The target, a bacterial protein of the pyridoxamine 5'-phosphate oxidase family: MAKPDTDEIRNILKGLFSSQNLAVLSTHQDGQPYASLVAFVASDDLRQIYFATPNTTRKYANLMTDSRVAFLIDSRLNEESDLHSAIAVTAMGSATEIDKAVNNRFMAQYLDKHPYLESFIKSPTCSWIRVDIASYYLVRRFQNVMELHLDQ

The starting binder, a nanobody of 123 residues: QVQLVESGGGLVQAGGSLRLSCAASGATSSLGAITWFRQAPGKEREFVAAVGWDVDLTTYLPSVKGRFTISRDNAKNTVYLQMSSLKPEDTAVYYCGGFDEGSLAGLIGYDYWGQGTQVTVSS

Modelled complex:
């Protein structure tokens, strides 16, 4: 029955990603961690997460120098109830800048999720980033840890 | 809080040059980037150039690339836009805008704006 656990993890992740608009993006400069917020969209198969970012910022400089990144995405309300009900996921992967003119399918999905970003997406200051996800580490109910590893 | 003040606008002949300044004051360590925009009468505001506040990354509107140069003087907390080979179509009010690093404001708008400086290029 190993398959039911995988399907459960995927359903939890899809639910979380549909309800959450923002992710904490972790990048680094020579090992120094840097955290920032991004508006994201995930592919249906969970293999990719996309975000738009200004291309003159520290997060952009970091990910162009070293593509290894992580996301933290969570459902916390910053209330005591988070200890029992909040879901948090760490997603680990590798970032690549994608030409905005070449692949618009996920950009359309992104704008459906974040309609207020339409003018930003068109700006020369906007870079379109795809993160190919290697693994997810899901924590719920404080100690319930689940893992999903991709790229077989 | 960050305050942005533009200066250096004026009247110039076509083919001429101007240098605009955007002086930042206040809590400037939080800035992610400074961006120049321009707005001609009856037109929407247009991106011109951007520079990172603490990273040496620049981006230009294609129509000004090679004619305009954006730069930063860290000692003066000032960003410059050196405009060369000016054309009548460069006539506009030029604004500098800024957003905090790590904030979402750069995605949905800019946190800080200057008052604007007029550039008029006569033929």
């Amino acid at each position: 029955m190993a398959k039911p656990d995988t399907d459960e993890i995927r359903n939890i992740l899809k639910g979380l990603f549909s309800s959450q608009n923002l992710a904490v993006l972790s990048t680094h400069q020579d090992g120094q961690p840097y955290a920032s917020l991004v508006a994201f969209v995930a592919s249906d198969d969970l293999r990719q997460i996309y975000f738009a970012t200004p291309n003159t910022t520290r997060k952009y400089a970091n990910l162009m120098t070293d593509s290894r990144v992580a996301f933290l995405i969570d459902s916390r309300l910053n209330e005591e109830s988070d200890l029992h009900s909040a879901i948090a996921v760490t997603a680990m992967g590798s970032a690549t800048e994608i030409d905005k003119a070449v692949n618009n399918r996920f950009m359309a999905q992104y704008l459906d999720k974040h309609p207020y970003l339409e003018s930003f997406i068109k700006s020369p200051t906007c870079s379109w980033i795809r993160v190919d996800i290697a693994s997810y580490y899901l924590v719920r109910r404080f100690q319930n840890v689940m893992e999903l590893h991709l790229d077989q | 809080q960050v305050q942005l003040v533009e200066s250096g606008g004026g009247l110039v002949q076509a083919g001429g040059s101007l240098r605009l300044s955007c002086a930042a004051s206040g809590a400037t360590s939080s800035l992610g980037a400074i961006t120049w925009f321009r707005q001609a009468p009856g037109k929407e505001r247009e991106f011109v150039a951007a520079v990172g506040w603490d990273v040496d990354l620049t981006t230009y509107l294609p129509s000004v690339k090679g004619r305009f140069t954006i730069s930063r003087d860290n000692a003066k907390n000032t960003v410059y836009l050196q405009m060369s080979s000016l054309k009548p179509e460069d006539t506009a009010v030029y604004y500098c805008g800024g957003f905090d690093e790590g904030s979402l404001a750069g995605l949905i708008g800019y946190d800080y704006w200057g008052q604007g400086t007029q550039v008029t290029v006569s033929s």

The site centres on a target loop, N55 to T57, between a strand ending at P54 and a helix beginning at R58. Nearby lie the target's strand residues L22, Y34, L37 and V38, and a stretch that includes Y116, F120, P124 and T125. At the start, the binder's CDR2 lies along the central loop and helix, CDR3 reaches from that loop to the strands and target F120, and framework residue F47 rests on target P124 and T125. Numbering is sequential along each chain and follows no antibody scheme. All structures and outcomes here are computed predictions, untested by experiment.

Predicted binding by the G52N variant trails far behind that of the starting design. In CDR2, G52 only grazes target T56, and with asparagine there the binder cannot be placed with confidence. The added side chain may lack room in this setting, though no contacts are available to confirm it. The starting design remains the running best.

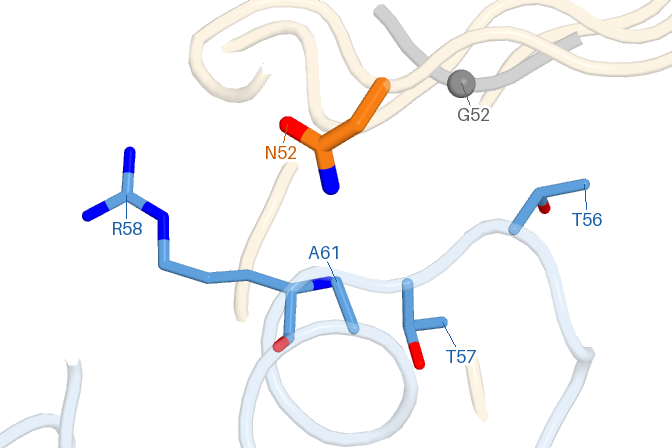
G52N beside target T56, T57, R58 and A61, with the old side chain in gray, the new one in orange and target residues in blue. Here and below, any dashes link polar atoms that lie close in one sampled model; the description keeps to bonds found in a majority of the models.

For this binder, G32A+L107E+I108V is predicted to help binding. In CDR1, A32 brushes target T56 and T57 as the glycine did. In CDR3, E107 keeps the leucine's contact with target F120 and adds P54, while V108 trades a glancing contact with target L117 for packing against Y116. Binder V55 leaves target T57. Better seating of CDR3 is a plausible cause, but no single mutation can be credited. All three are carried forward.

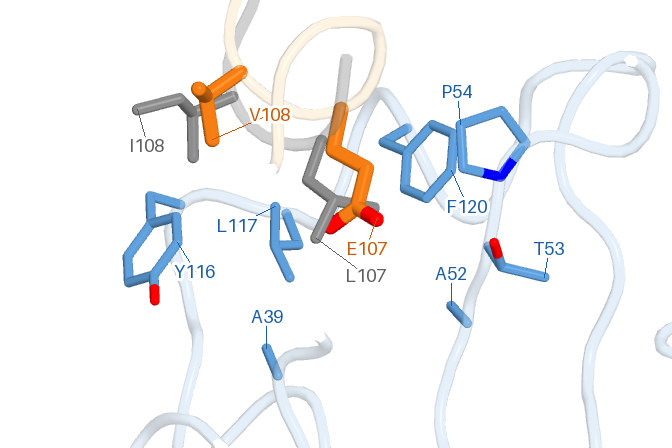
L107E and I108V among target A39, A52, T53, P54, Y116, L117 and F120.

Here is the call for G52T+T58V+F99W: predicted binding is sharply down. Beforehand, binder G52 and T58 both skim target T56, and F99 lies against target P54 and T57. The variant has no reliable pose. A branched residue at 52 or a larger ring at 99 could crowd the central loop, but the effects cannot be separated, and none of the three is kept.

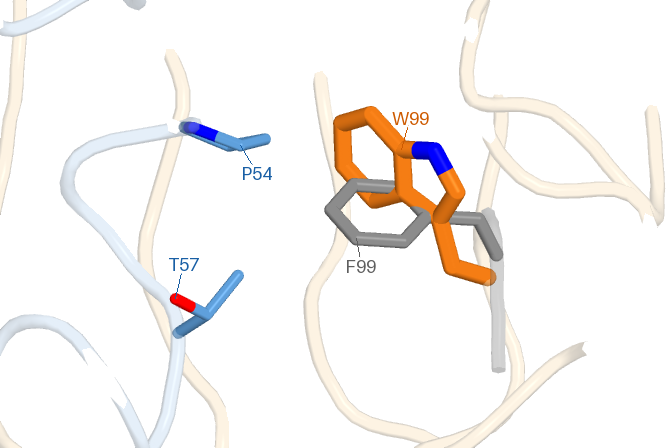
F99W with target P54 and T57, the variant laid onto the earlier design's pose.

Little or no effect on affinity is expected from G102N+E107L. The backbone hydrogen bond from binder G102 to target Y34 gives way to a bond from N102 to the backbone of target A35, plus contact with S36. L107 meets target P54 and F120 just as the glutamate does, suggesting that this packing needs no negative charge. Binder L104 loses target V38. Gains and losses appear to cancel, and the running best stands.

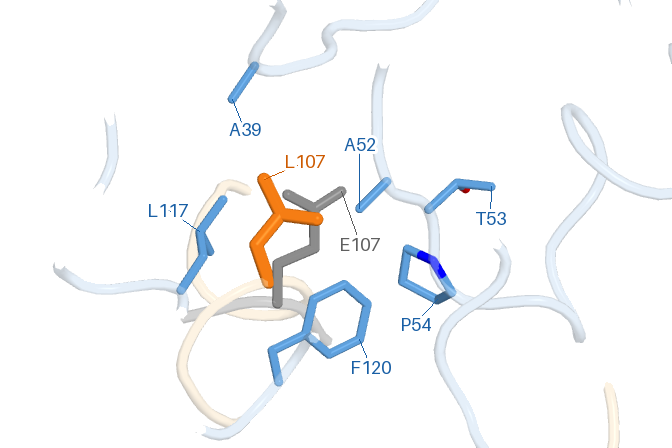
E107L among target A39, A52, T53, P54, L117 and F120.

With D54Y+L104F, computed binding is about unchanged relative to the running best. Binder D54 forms a salt bridge with target R58, whereas Y54 packs against that arginine. L104 touches target L22, L37 and V38, and F104 retains L22 and V38. Both positions seem able to accept an aromatic ring, although opposing effects could be hidden in the pair. Neither mutation is adopted.

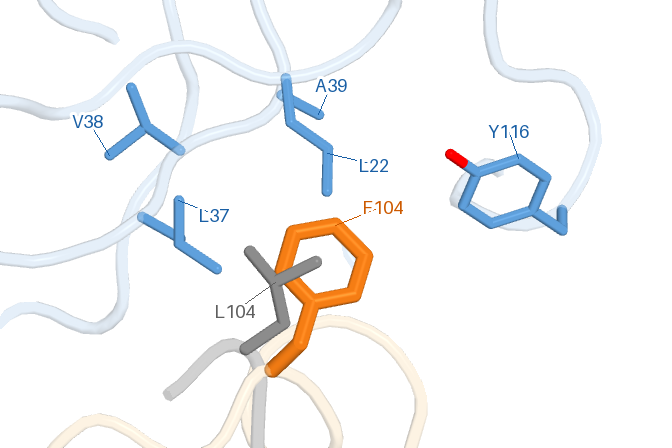
L104F with target L22, L37, V38, A39 and Y116.

Put simply, G52N on the present running best is predicted to make the binder stick more tightly. Where glycine only skims target T56, N52 packs against it and hydrogen bonds to the backbone of target N55 and T57. Binder A33 gains both packing and a backbone-to-backbone hydrogen bond with target T56. Meanwhile, binder L57 shifts from target T56 and A61 to N55, and D54 loses its salt bridge to target R58.

An amide can both donate and accept hydrogen bonds, which suits the exposed backbone of a loop. Yet the same mutation fares badly in the starting design. The backgrounds differ only by G32A+L107E+I108V, so one or more of those mutations presumably lets the asparagine settle into place. G52N is carried forward.

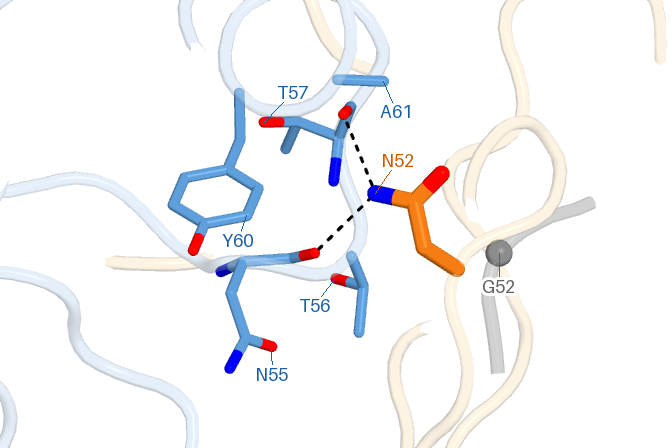
G52N with target N55, T56, T57, Y60 and A61.

Modelled binding by the S29F+T58A variant surpasses that of the running best. Binder S29 makes a backbone hydrogen bond to target R58, which F29 merely brushes, and binder position 58 has no steady contact as either threonine or alanine. These local contacts do not explain the gain. Elsewhere, binder E101 acquires a salt bridge with target K59, so the benefit may be indirect. Both mutations join the running best.

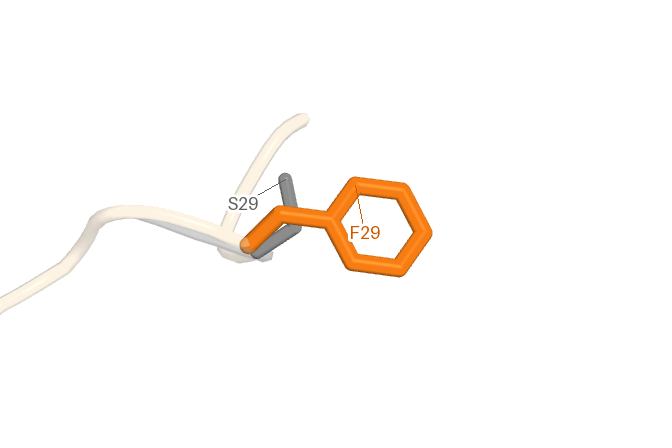
S29F, with no target residue close enough to be drawn.

For this binder, F29Q+E101Q+G102V is predicted to hinder binding severely. E101 hydrogen bonds to target Y34 and the backbone of R58 and K59, packs against Y34, T57 and R58, and pairs with the charge of K59. Neutral Q101 keeps only the R58 contacts. Binder G102 shares a backbone hydrogen bond with target L37, but neither V102 nor Q29 holds a steady contact. Binder A32 also loses target T57, and A33 its bond to target T56. The unravelling around 101 and 102 is a likely cause, and the variant is set aside.

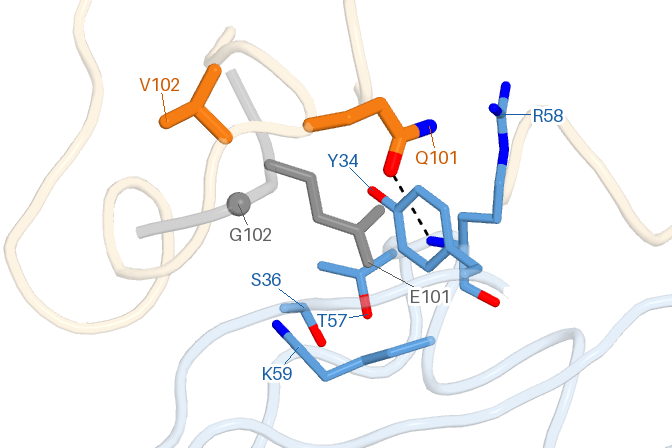
E101Q and G102V with target Y34, S36, T57, R58 and K59.

The call for T35V is that predicted binding is far down. Binder T35, in CDR1, makes only marginal contact with target T56, yet the variant cannot be confidently positioned. Valine is about the size of threonine, with a methyl in place of the hydroxyl. That hydroxyl may support the binder's own structure, since the target contacts offer little explanation. T35 stays.

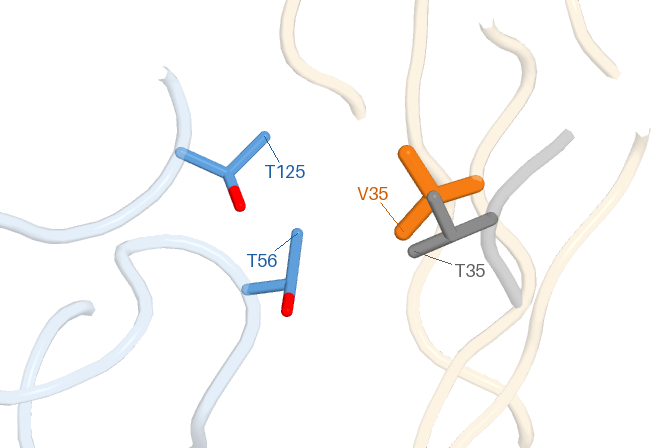
T35V with target T56 and T125.

The expected effect of E101Y+L104A+E107K on affinity is strongly detrimental. These mutations replace the glutamate that pairs with target K59, shorten the leucine covering target L22 and V38, and reverse the charge beside target P54 and F120. No dependable pose emerges. Any of the three could contribute, and all are discarded.

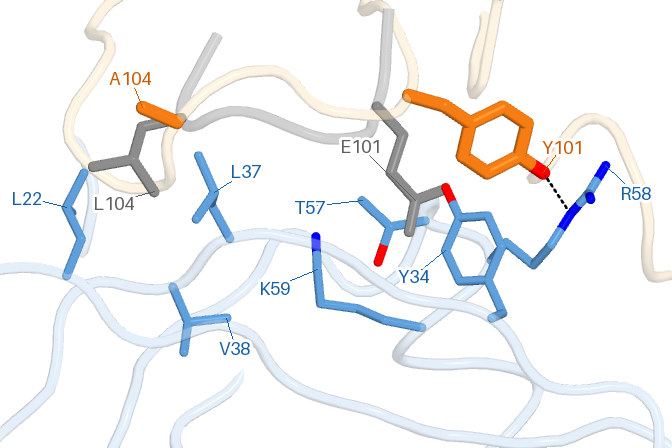
E101Y and L104A with target L22, Y34, L37, V38, T57, R58 and K59.

With E107R alone, computed binding is weakened relative to the running best. E107 lies against target P54 and F120, while R107 only grazes F120. CDR3 appears to shift: binder L104 loses target L22 and V38, A105 picks up target L37 and V38, and V108 reaches target F120. Binder A32 also loses target T57. Since leucine and glutamate both fit at 107, the trouble may be arginine's length, or its positive charge near target K59. E107 is retained.

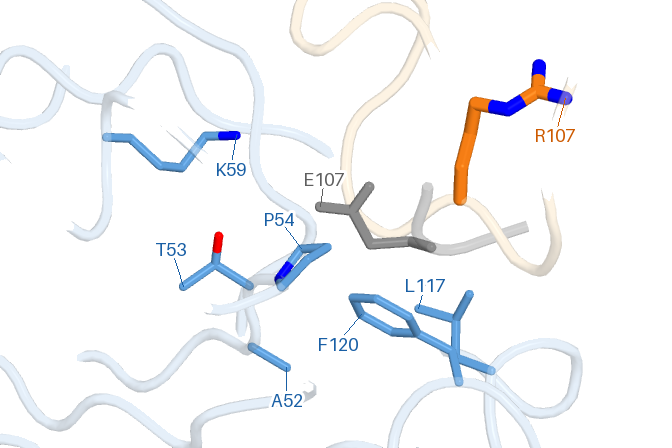
E107R among target A52, T53, P54, K59, L117 and F120.

In plain terms, the reversion N52G is predicted to make the binder stick much less tightly. The hydrogen bonds to the backbone of target N55 and T57 vanish, leaving a faint contact with T56. Binder A33 loses its bond and packing with target T56, and A32 loses target T57. The asparagine therefore seems both to grip the loop and to hold CDR1 against it, and it stays.

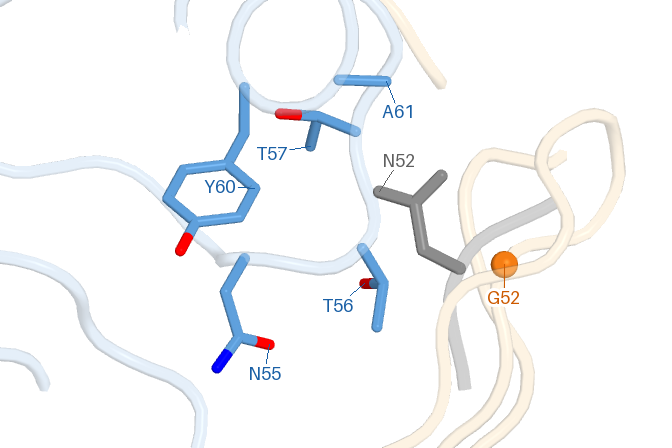
N52G with target N55, T56, T57, Y60 and A61.

Predicted binding by the N52V+D54N variant falls far short of the running best, and no trustworthy pose is found. By this stage binder D54 only skims target Q29, R58 and A61, whereas N52 bonds to the central loop in a way valine's side chain cannot. Position 52 is the likelier cause, though the pair does not isolate it. Neither mutation is kept.

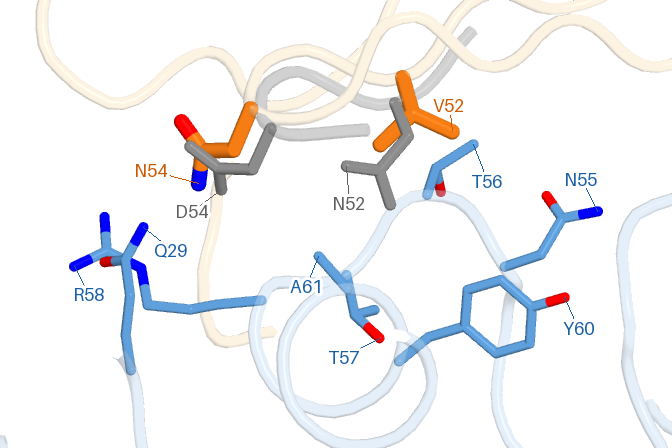
N52V and D54N with target Q29, N55, T56, T57, R58, Y60 and A61.

For this binder, T59L is expected to hinder binding greatly. T59, in CDR2, hydrogen bonds to target N55 and rests against P124, and with leucine the binder's placement becomes uncertain. Leucine is bulkier and has no hydroxyl, so a lost bond, crowding or both may be responsible. T59 remains.

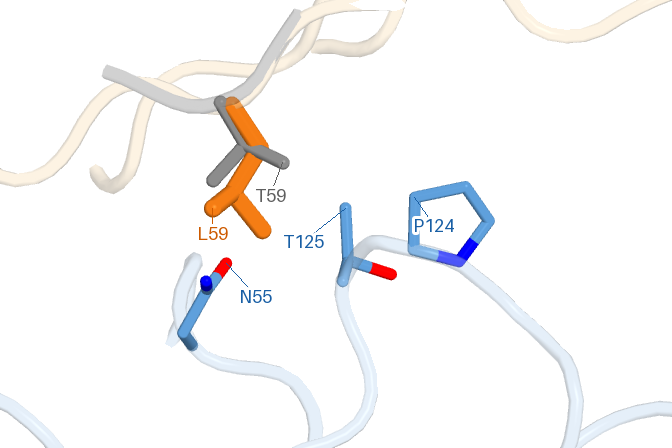
T59L with target N55, P124 and T125, the variant laid onto the earlier design's pose.

Here is the call for F29Y+L57S+G102R: modelled binding is steeply down. None of the new residues makes a steady contact. Gone are the light touch of F29 on target R58, the packing of L57 against target N55 and Y60, and the backbone bond from G102 to target L37. Binder E101 also loses its salt bridge to target K59, and L104 loses target V38. Serine may be too small at 57, and arginine may disturb CDR3, but their shares are unknown. The running best is unchanged.

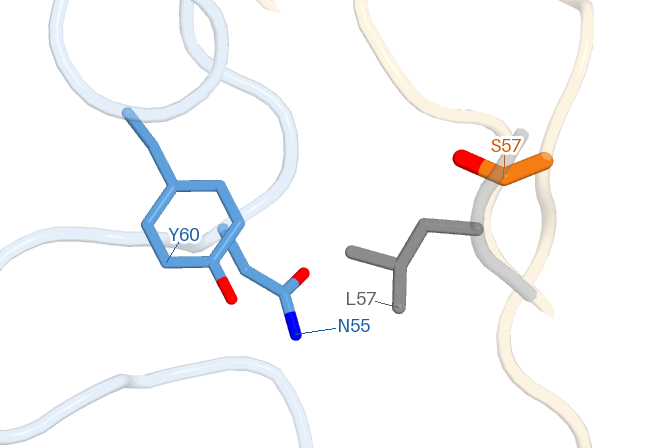
L57S with target N55 and Y60.

The best design overall carries S29F+G32A+G52N+T58A+L107E+I108V. It is predicted to bind far better than the starting design, with a confidently modelled interface.

Its sequence: QVQLVESGGGLVQAGGSLRLSCAASGATFSLAAITWFRQAPGKEREFVAAVNWDVDLATYLPSVKGRFTISRDNAKNTVYLQMSSLKPEDTAVYYCGGFDEGSLAGEVGYDYWGQGTQVTVSS

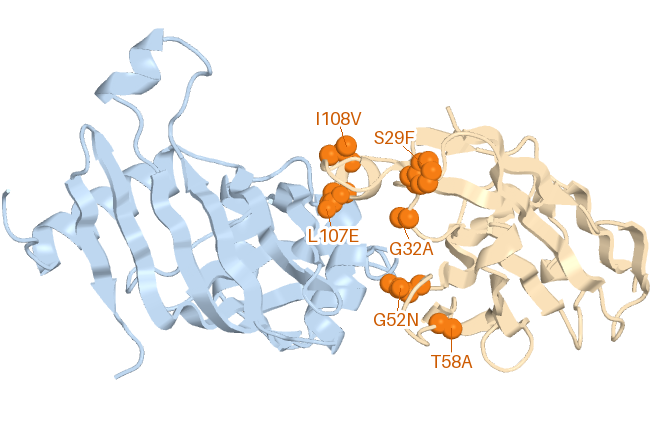
The whole final complex, with the target in pale blue, the binder in pale orange and the side chains that differ from the start as orange spheres.

The predictions favor a binder that hydrogen bonds to the target's backbone from N55 to K59 and packs against the surfaces on either side. Asparagine at binder position 52 supplies bonds to the loop, with the A33 backbone alongside, although its benefit appears only once G32A+L107E+I108V is present. Glutamate at 101 links target Y34, R58 and K59, and a small hydroxyl-bearing threonine at 59 engages target N55. Around this polar core, hydrophobic side chains at binder positions 47, 55, 57, 99, 104 and 108 provide packing, while either glutamate or leucine at 107 covers target P54 and F120.

The predictions disfavor returning binder position 52 to glycine, placing arginine at 107, or making the nonpolar substitutions T35V and T59L. With less certainty, because these mutations come in groups, they also warn against threonine or valine at 52, replacing E101, shrinking L57 or L104, enlarging F99, and putting valine or arginine at 102, where glycine and asparagine both fit.